User: A leucine on a helix of my target, a response regulator receiver from Rhodomicrobium, lies against several side chains of a starting nanobody. What surrounds it?
The target sequence is MRASLPTEPASERDDLKAENPIEGVRVFFVEDEVLVAMLMEDFLEELGCVVAASAHRVGAALQKIEQVKFDVAVLDINVAGETVTPVAEELERRSIPFIFASGYCGNVLDDRFAGRPLLIKPFGQADLAAALLKALAKPAE
The nanobody sequence is QVQLQESGGGLVQAGGSLRLSCAASGNTRNILVMGWYRQAPGKEREFVAAILTVRRTKYADSVKGRFTISRDNAKNTVYLQMNSLKPEDTAVYYCASTDIEYWGQGTQVTVSS

Co-folded model of the target and the binder:
């Protein structure tokens, strides 16, 4: 009778969870819809991140970038009918990593940012975590 | 597709109370966040309250302490208990969700002085 010992994929998963590389990461996000912002905060908190700040408008986002320290940003491309481009440009100037989030609508993303991680709404916590880790692992541009 | 139906509006005197309901129908299995917006004549639509699942809530500053949002997931229904109503609460109230990109007809709330 052969008793096969499980080769433990669960052990690999446990190691990844125990090492949680996103724990304590300070996140800034730009989102104009309050309900979506509430979901974003919940996802970030469940991941062990710190919501450093958020903004509902491009102008407010630019002010927050000057006032608040954070490690990575999440930028909704569609912000109250405005493009988020000025915020992305300011983050590039400061060498702060960022990712984009987009609704199912046909938003236009500037080709300059084509190499940045992009999340398509709706997305889950795991997709958010993977995108943030990818942005944090890349050299600041 | 998901449809949202608001109800429970009406005419009430200042200081009174009213309870709004928002029933969700259709493919509602994964609705995480539901909430309320309102629009007074000549003004932009504004956020009022939201609930994530059954416990986490958020309120506009103008309604904190007077309004309470709650949710019955078995019925896919969200409630807005509105107390200490003021004339400035007069508006059409709209239910919303992160899974819905359109507005319904809403329910009229009128608060007389």
């Amino acid at each position: 009778m052969r008793a096969s010992l499980p080769t433990e994929p669960a052990s690999e998963r446990d190691d990844l969870k125990a090492e949680n590389p996103i724990e304590g990461v300070r996140v800034f996000f730009v989102e104009d819809e309050v309900l979506v912002a509430m979901l974003m905060e919940d996802f970030l908190e469940e991941l062990g991140c710190v919501v450093a700040a958020s903004a509902h408008r491009v102008g407010a986002a630019l002010q927050k970038i000057e006032q608040v320290k954070f490690d990575v940003a999440v930028l909704d491309i569609n912000v109250a009918g405005e493009t988020v481009t000025p915020v992305a440009e300011e983050l590039e100037r400061r060498s702060i990593p960022f990712i984009f989030a987009s609704g199912y609508c046909g938003n236009v993303l500037d080709d300059r940012f084509a190499g940045r991680p992009l999340l398509i709404k709706p997305f889950g916590q795991a997709d958010l975590a993977a995108a943030l880790l990818k942005a944090l692992a890349k050299p600041a541009e | 597709q998901v449809q949202l139906q608001e109800s429970g509006g009406g005419l009430v005197q200042a200081g009174g109370s009213l309870r709004l309901s928002c029933a969700a129908s259709g493919n509602t299995r994964n609705i995480l966040v539901m909430g309320w917006y309102r629009q007074a004549p000549g003004k932009e639509r504004e956020f009022v309250a939201a609930i994530l699942t059954v416990r986490r809530t958020k309120y506009a500053d103008s309604v904190k302490g007077r309004f309470t949002i709650s949710r019955d997931n078995a019925k896919n229904t969200v409630y807005l208990q509105m107390n200490s109503l003021k004339p400035e609460d007069t508006a059409v109230y709209y239910c919303a969700s992160t899974d819905i990109e359109y507005w319904g007809q809403g329910t009229q709330v009128t608060v007389s002085s």

Advisor: That is the target's Leu35, part of a hydrophobic patch with Val34, Val36, Met38 and Leu39. The nanobody meets it with Val33, Tyr37 and Thr98, while its Arg56 forms salt bridges to the target's nearby Glu41, Asp42 and Glu45. Numbering is sequential along each chain, rather than by an antibody scheme. All structures and binding outcomes here are predictions, with no affinity measurements behind them.

User: The mutations are all in the nanobody, and each trial builds on the best design so far. What happens with arginine in place of Lys58 in CDR2 and phenylalanine in place of Asp99 in CDR3?

Advisor: Predicted affinity is higher, and both mutations are kept. Asp99 has no stable contact, whereas Phe99 lies against the target's Val36, Leu39, Lys121, Pro122 and Phe123. Arg58 trades the lysine's packing on Val34 and Met38 for a salt bridge to Glu41. A ring on a mostly nonpolar surface and a positive charge beside an acid both make sense, but their contributions cannot be separated.

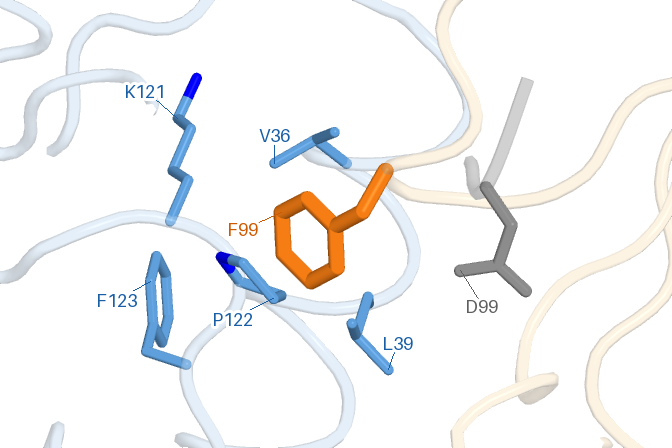
Phenylalanine (orange) in place of Asp99 (gray), with the target's Val36, Leu39, Lys121, Pro122 and Phe123 (blue). Throughout, dashed lines are the polar contacts of just the one model drawn; the description keeps to bonds found in a majority of the models.

User: What about isoleucine in place of Ala50, in CDR2?

Advisor: It is predicted to destabilize the complex greatly, so alanine stays. Ala50 rests against the target's Leu35, while the variant yields no reliable binding arrangement. There is probably too little room for a larger, branched side chain.

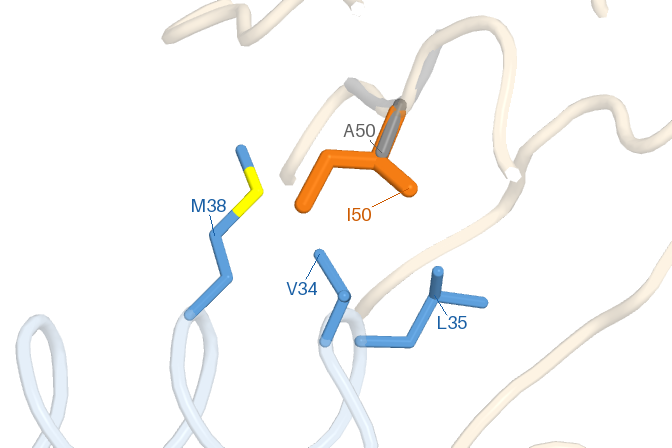
Isoleucine in place of Ala50, overlaid on the earlier design's pose, with the target's Val34, Leu35 and Met38.

User: And arginine in place of Leu32 in CDR1, with asparagine in place of Val54 in CDR2?

Advisor: The pair is predicted to be beneficial and is carried forward. Arg32 keeps the leucine's packing on the target's Leu39 and Phe43 and adds salt bridges to Asp42 and Glu46. Its long stem and charged tip suit this border between hydrophobic and acidic surface. Asn54 only grazes Asp42, where valine has no lasting contact. Arginine looks the likelier contributor, though the trial does not isolate it.

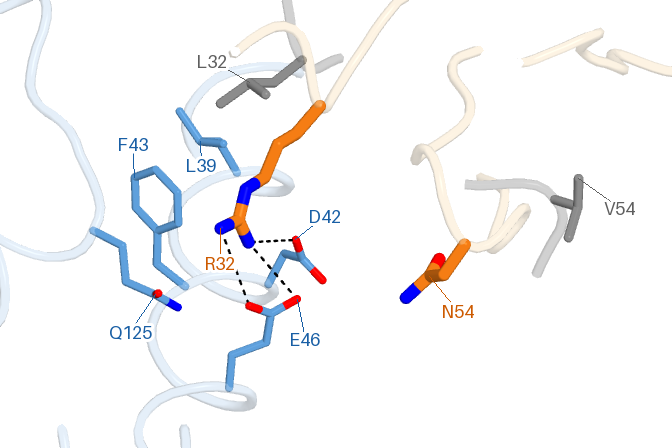
Arginine in place of Leu32 and asparagine in place of Val54, with the target's Leu39, Asp42, Phe43, Glu46 and Gln125.

User: How does glutamate in place of Val33 in CDR1 fare, together with serine in place of Arg58?

Advisor: The design ranks worse, and neither is kept. Val33 covers the target's Leu35, Met38 and Leu39, but glutamate retains only Leu39. Ser58 still touches Met38 but loses the salt bridge to Glu41, and the nanobody's Thr98 comes off the patch. Charge on a hydrophobic surface and a missing ion pair could each be costly.

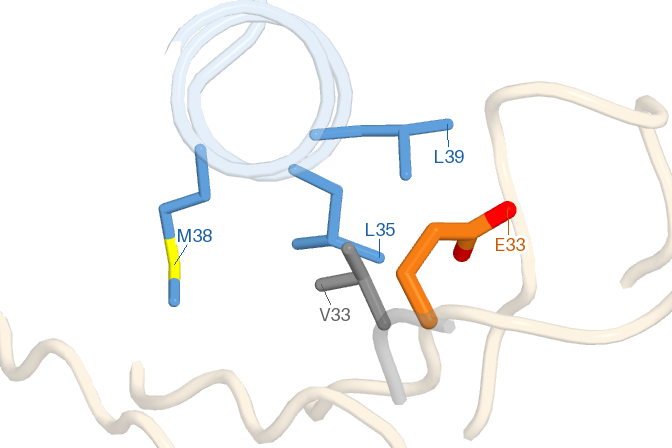
Glutamate in place of Val33, with the target's Leu35, Met38 and Leu39.

User: What does phenylalanine in place of Leu52 do in CDR2?

Advisor: Predicted affinity is much lower, so leucine remains. Either side chain contacts the target's Met38 and Asp42, but with phenylalanine the nanobody's Val33 loses Met38 and Leu39. The ring may hold that neighbour away from the helix, a loss that a new salt bridge from Arg56 to the target's Asp42 does not offset.

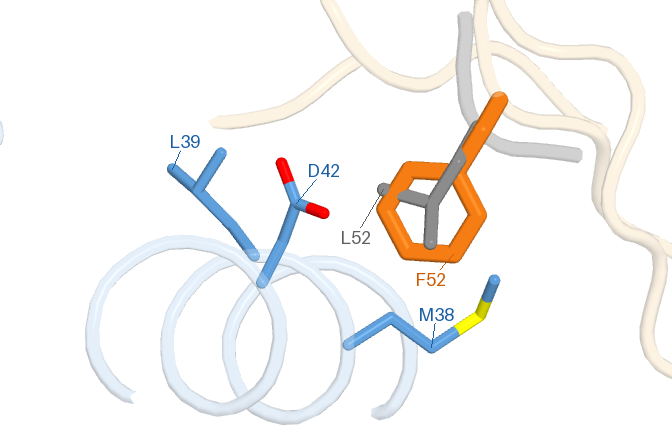
Phenylalanine in place of Leu52, with the target's Met38, Leu39 and Asp42.

User: Next is lysine in place of Ala96, in CDR3.

Advisor: This is predicted to be neutral and is not adopted. Alanine just brushes the target's Leu35, and lysine packs against it. The flexible chain apparently fits, but its charge finds no partner.

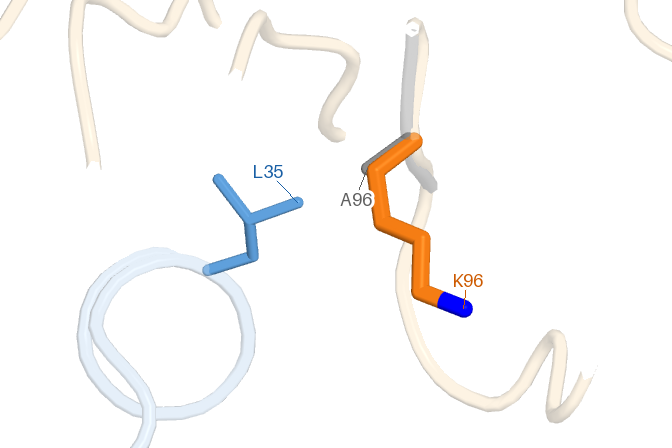
Lysine in place of Ala96, with the target's Leu35.

User: What about lysine in place of both Arg32 and Arg58?

Advisor: Predicted affinity is about the same, and the arginines stay. Lys32 keeps the target's Leu39 and the salt bridges to Asp42 and Glu46, but loses Phe43. Lys58 gives up the bridge to Glu41, holds Met38 and adds Val34. Either long, positive side chain seems workable, which hints that Phe99 supplies much of the first trial's gain.

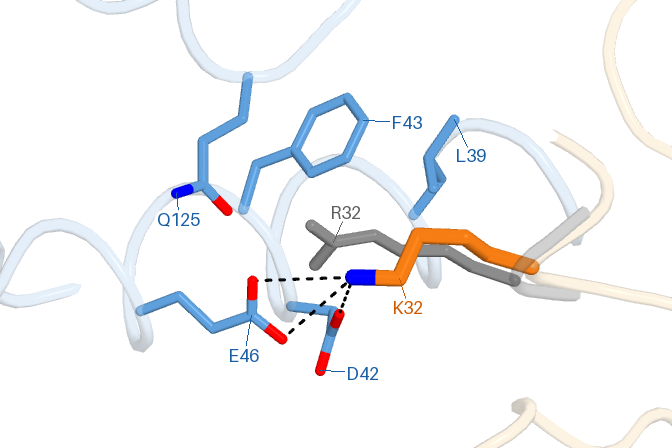
Lysine in place of Arg32, with the target's Leu39, Asp42, Phe43, Glu46 and Gln125.

User: Suppose we put tryptophan in place of Arg32 and asparagine in place of Phe99?

Advisor: Together they are predicted to be deleterious, and both are dropped. Trp32 keeps the target's Leu39 and Phe43 and reaches Pro122, Phe123 and Gly124, but forfeits the salt bridges. Asn99 replaces the ring's broad packing with a faint touch on Pro122. The nanobody's Val33 also loses the target's Met38. The new aromatic surface apparently cannot repay these combined losses.

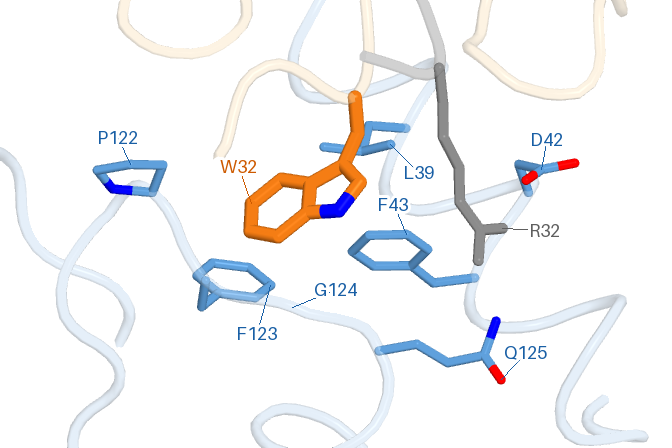
Tryptophan in place of Arg32, with the target's Leu39, Asp42, Phe43, Pro122 and Phe123.

User: How about asparagine in place of Thr98, in CDR3?

Advisor: It is predicted to stabilize the complex and joins the best design so far. Thr98 packs against the target's Leu35, Val36 and Leu39, and Asn98 only against Leu39, so the local contacts do not explain the gain. Elsewhere, the framework's Tyr37 gains packing and a hydrogen bond with the target's Glu33, while Arg32 exchanges its bridge to Glu46 for a hydrogen bond to Gln125. The nanobody may simply seat better.

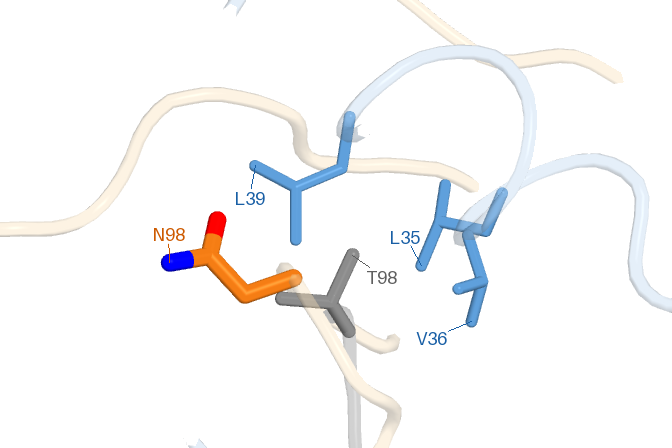
Asparagine in place of Thr98, with the target's Leu35, Val36 and Leu39.

User: And histidine in place of Arg56 in CDR2, with tyrosine in place of Asn98?

Advisor: That combination ranks worse and is set aside. Arg56 bridges to the target's Glu41 and Glu45, whereas the shorter, mostly uncharged histidine only skims Met38. Tyr98 adds Val36, Pro122 and a hydrogen bond to the backbone of Phe123, but the nanobody's Val33 loses Met38 and Leu39, and Phe99 loses Val36. Lost charge pairing, crowding or both may be responsible.

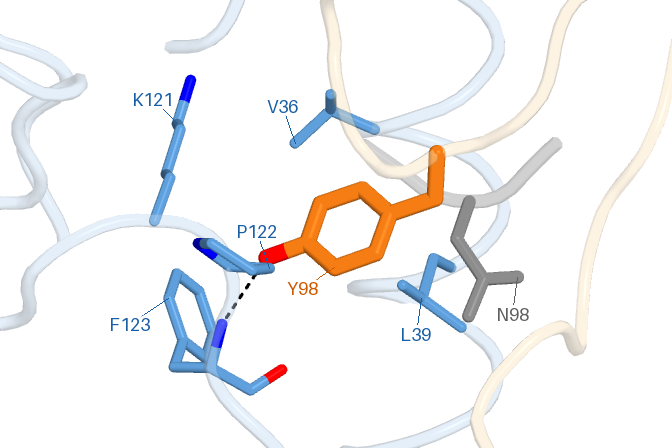
Tyrosine in place of Asn98, with the target's Val36, Leu39, Lys121, Pro122 and Phe123.

User: What happens with threonine in place of Glu101, in CDR3?

Advisor: The design ranks about level, so glutamate is retained. Glu101 leans on the target's Pro122, while threonine has no persistent contact, and Arg56 loses its bridge to the target's Glu41. Neither interaction appears essential.

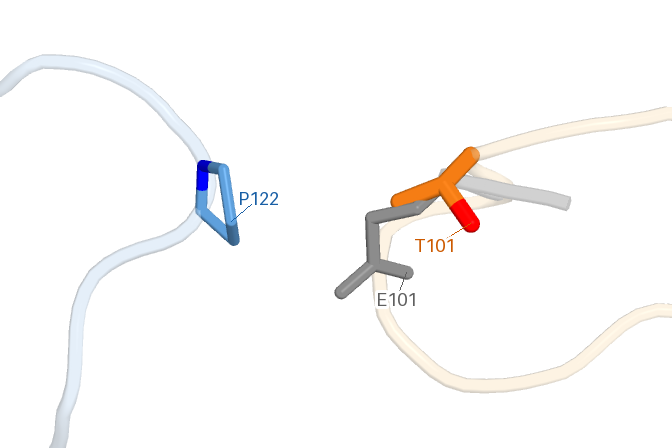
Threonine in place of Glu101, with the target's Pro122.

User: What about tryptophan in place of both Gly35 in CDR1 and Ala96?

Advisor: They are predicted to be strongly deleterious and are discarded. The original small residues each lightly touch the target's Leu35, and the variant has no dependable docked structure. The rings probably overfill the space around that leucine, though this trial cannot say which matters more.

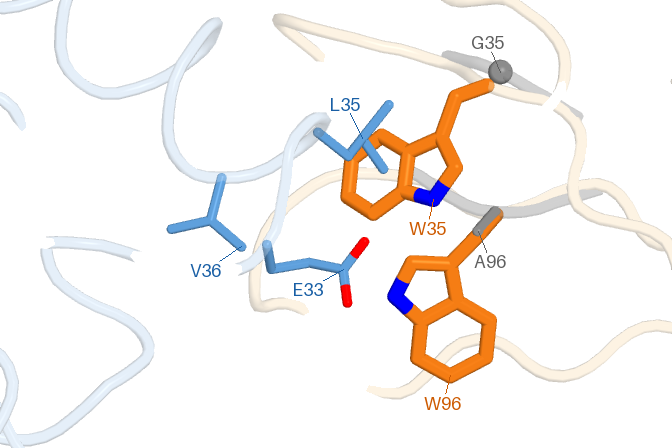
Tryptophan in place of Gly35 and Ala96, overlaid on the earlier design's pose, with the target's Glu33, Leu35 and Val36.

User: How does alanine in place of Thr57 in CDR2 do, with histidine in place of Phe99?

Advisor: Predicted affinity falls sharply, and neither is kept. Thr57's slight contact with the target's Met38 disappears. Phe99 spans Val36, Leu39, Phe43, Lys121, Pro122 and Phe123, but His99 holds none of them steadily. The nanobody's Ile100 also leaves the target's Glu33 and Leu35. This suggests CDR3 pulls away, without showing which mutation causes it.

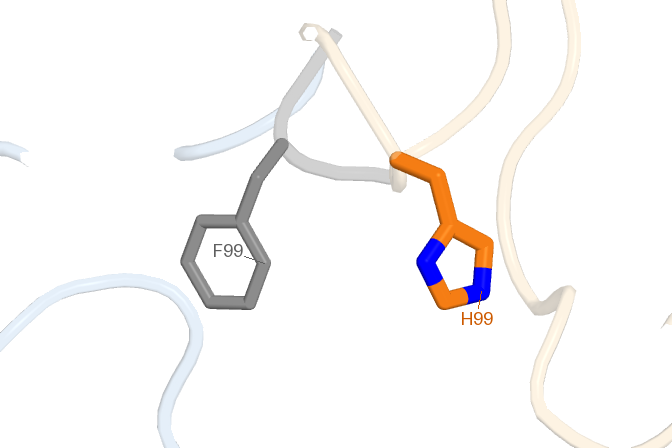
Histidine in place of Phe99, with the earlier binder overlaid on the new pose and no target residue near enough to draw.

User: And histidine in place of Phe99 with leucine in place of Ile100, also in CDR3?

Advisor: This pair is predicted to be neutral, leaving the best design so far unchanged. His99 now lies against the target's Leu39, Lys121, Pro122 and Phe123, missing only Val36 and Phe43. Leu100 contacts the target's Glu33 and Leu35 as isoleucine does. Histidine's ring can therefore serve in some settings, and the previous loss may involve Ala57 or that particular combination.

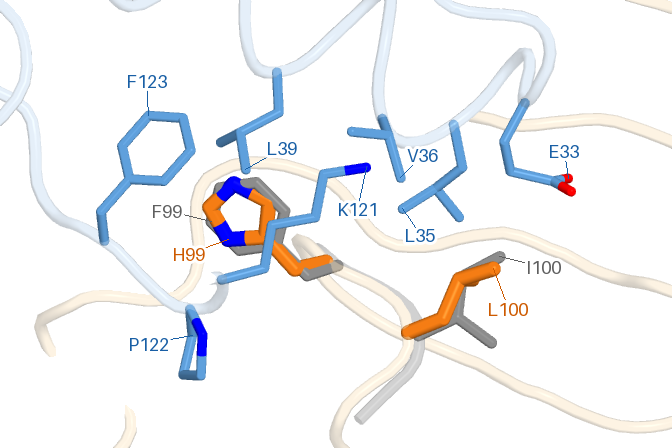
Histidine in place of Phe99 and leucine in place of Ile100, with the target's Glu33, Leu35, Leu39, Lys121, Pro122 and Phe123.

User: What does tryptophan in place of Ala96 do alone?

Advisor: It ranks far worse, so alanine stays. Trp96 packs against the target's Glu33 and Leu35, but the nanobody's Ile100 loses Leu35, and Arg56 loses its bridge to Glu41. Since lysine is tolerated here, the trouble is probably broad, rigid bulk rather than length.

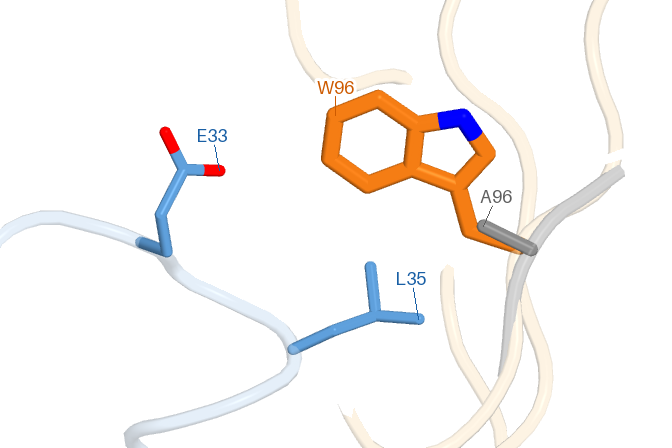
Tryptophan in place of Ala96, with the target's Glu33 and Leu35.

User: How about lysine in place of Arg32 with tyrosine in place of Asn98?

Advisor: These are predicted to destabilize the complex and are not carried forward. Lys32 preserves the contacts with the target's Leu39, Phe43 and Asp42, swapping Gln125 for Glu46. Tyr98 adds Val36 and Pro122, but the nanobody's Val33 again loses Met38 and Leu39, and Tyr37 no longer packs on the target's Glu33. Tyrosine is the likelier cause, since both designs containing it disturb Val33 and Lys32 is tolerated in another pairing.

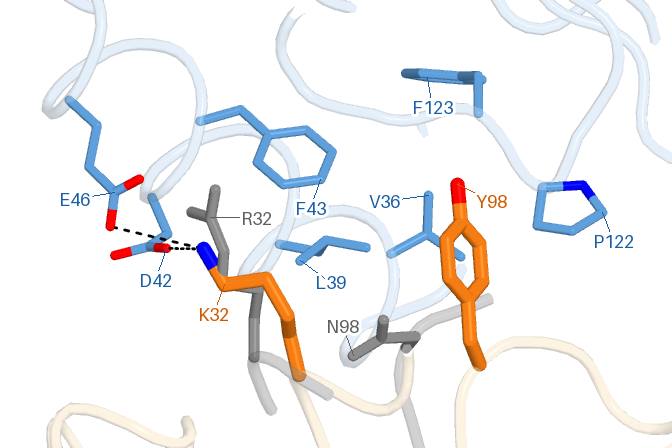
Lysine in place of Arg32 and tyrosine in place of Asn98, with the target's Val36, Leu39, Asp42, Phe43, Glu46 and Pro122.

User: And leucine in place of Ile100 by itself?

Advisor: Predicted affinity is essentially unchanged, and isoleucine remains. Both side chains contact the target's Glu33 and Leu35, so either aliphatic shape seems to fit. Arg56 loses the target's Glu41 and Glu101 loses Pro122, at no evident cost.

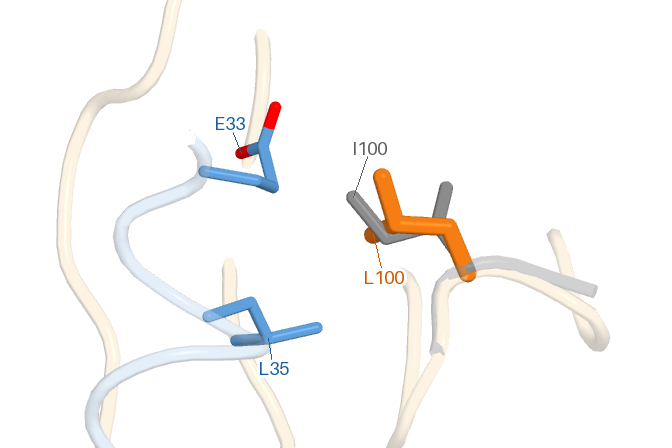
Leucine in place of Ile100, with the target's Glu33 and Leu35.

User: Which design is best overall?

Advisor: The one with Arg32, Asn54, Arg58, Asn98 and Phe99. It ranks far better than the start, and its interface is predicted with confidence.
Its sequence is QVQLQESGGGLVQAGGSLRLSCAASGNTRNIRVMGWYRQAPGKEREFVAAILTNRRTRYADSVKGRFTISRDNAKNTVYLQMNSLKPEDTAVYYCASNFIEYWGQGTQVTVSS

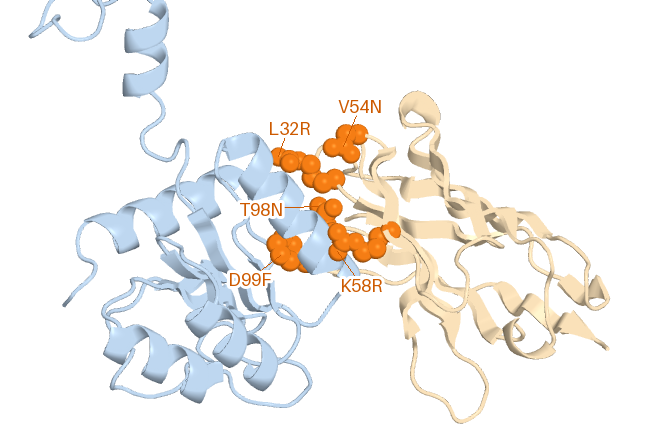
The whole final complex, with the target pale blue, the nanobody pale orange and side chains that differ from the start as orange spheres.

User: What does this target want from a binder?

Advisor: The predictions favor close nonpolar packing on the target's Leu35, Met38 and Leu39, supplied by the nanobody's Val33, Leu52 and an isoleucine or leucine at position 100. Val33's contact with Met38 is a recurring casualty in designs that rank worse. They also favor a ring at position 99 against the target's Leu39 and Lys121 to Phe123, with phenylalanine more dependable than histidine.

Along the target's acidic edge, from Glu41 to Glu46, they favor long, positive side chains: arginine or lysine at nanobody positions 32 and 58, and arginine at 56, although those charges are only tested in paired mutations. Asparagine is preferred at position 98, accompanied by a hydrogen bond from Tyr37 to the target's Glu33, while position 101 looks permissive.

The main thing to avoid is extra bulk over the hydrophobic patch: isoleucine at 50, phenylalanine at 52, tryptophan at 96 and probably tyrosine at 98. Glutamate at 33 is also suspect. On this surface, a side chain that gains contacts can still lower predicted affinity, apparently by displacing its neighbours.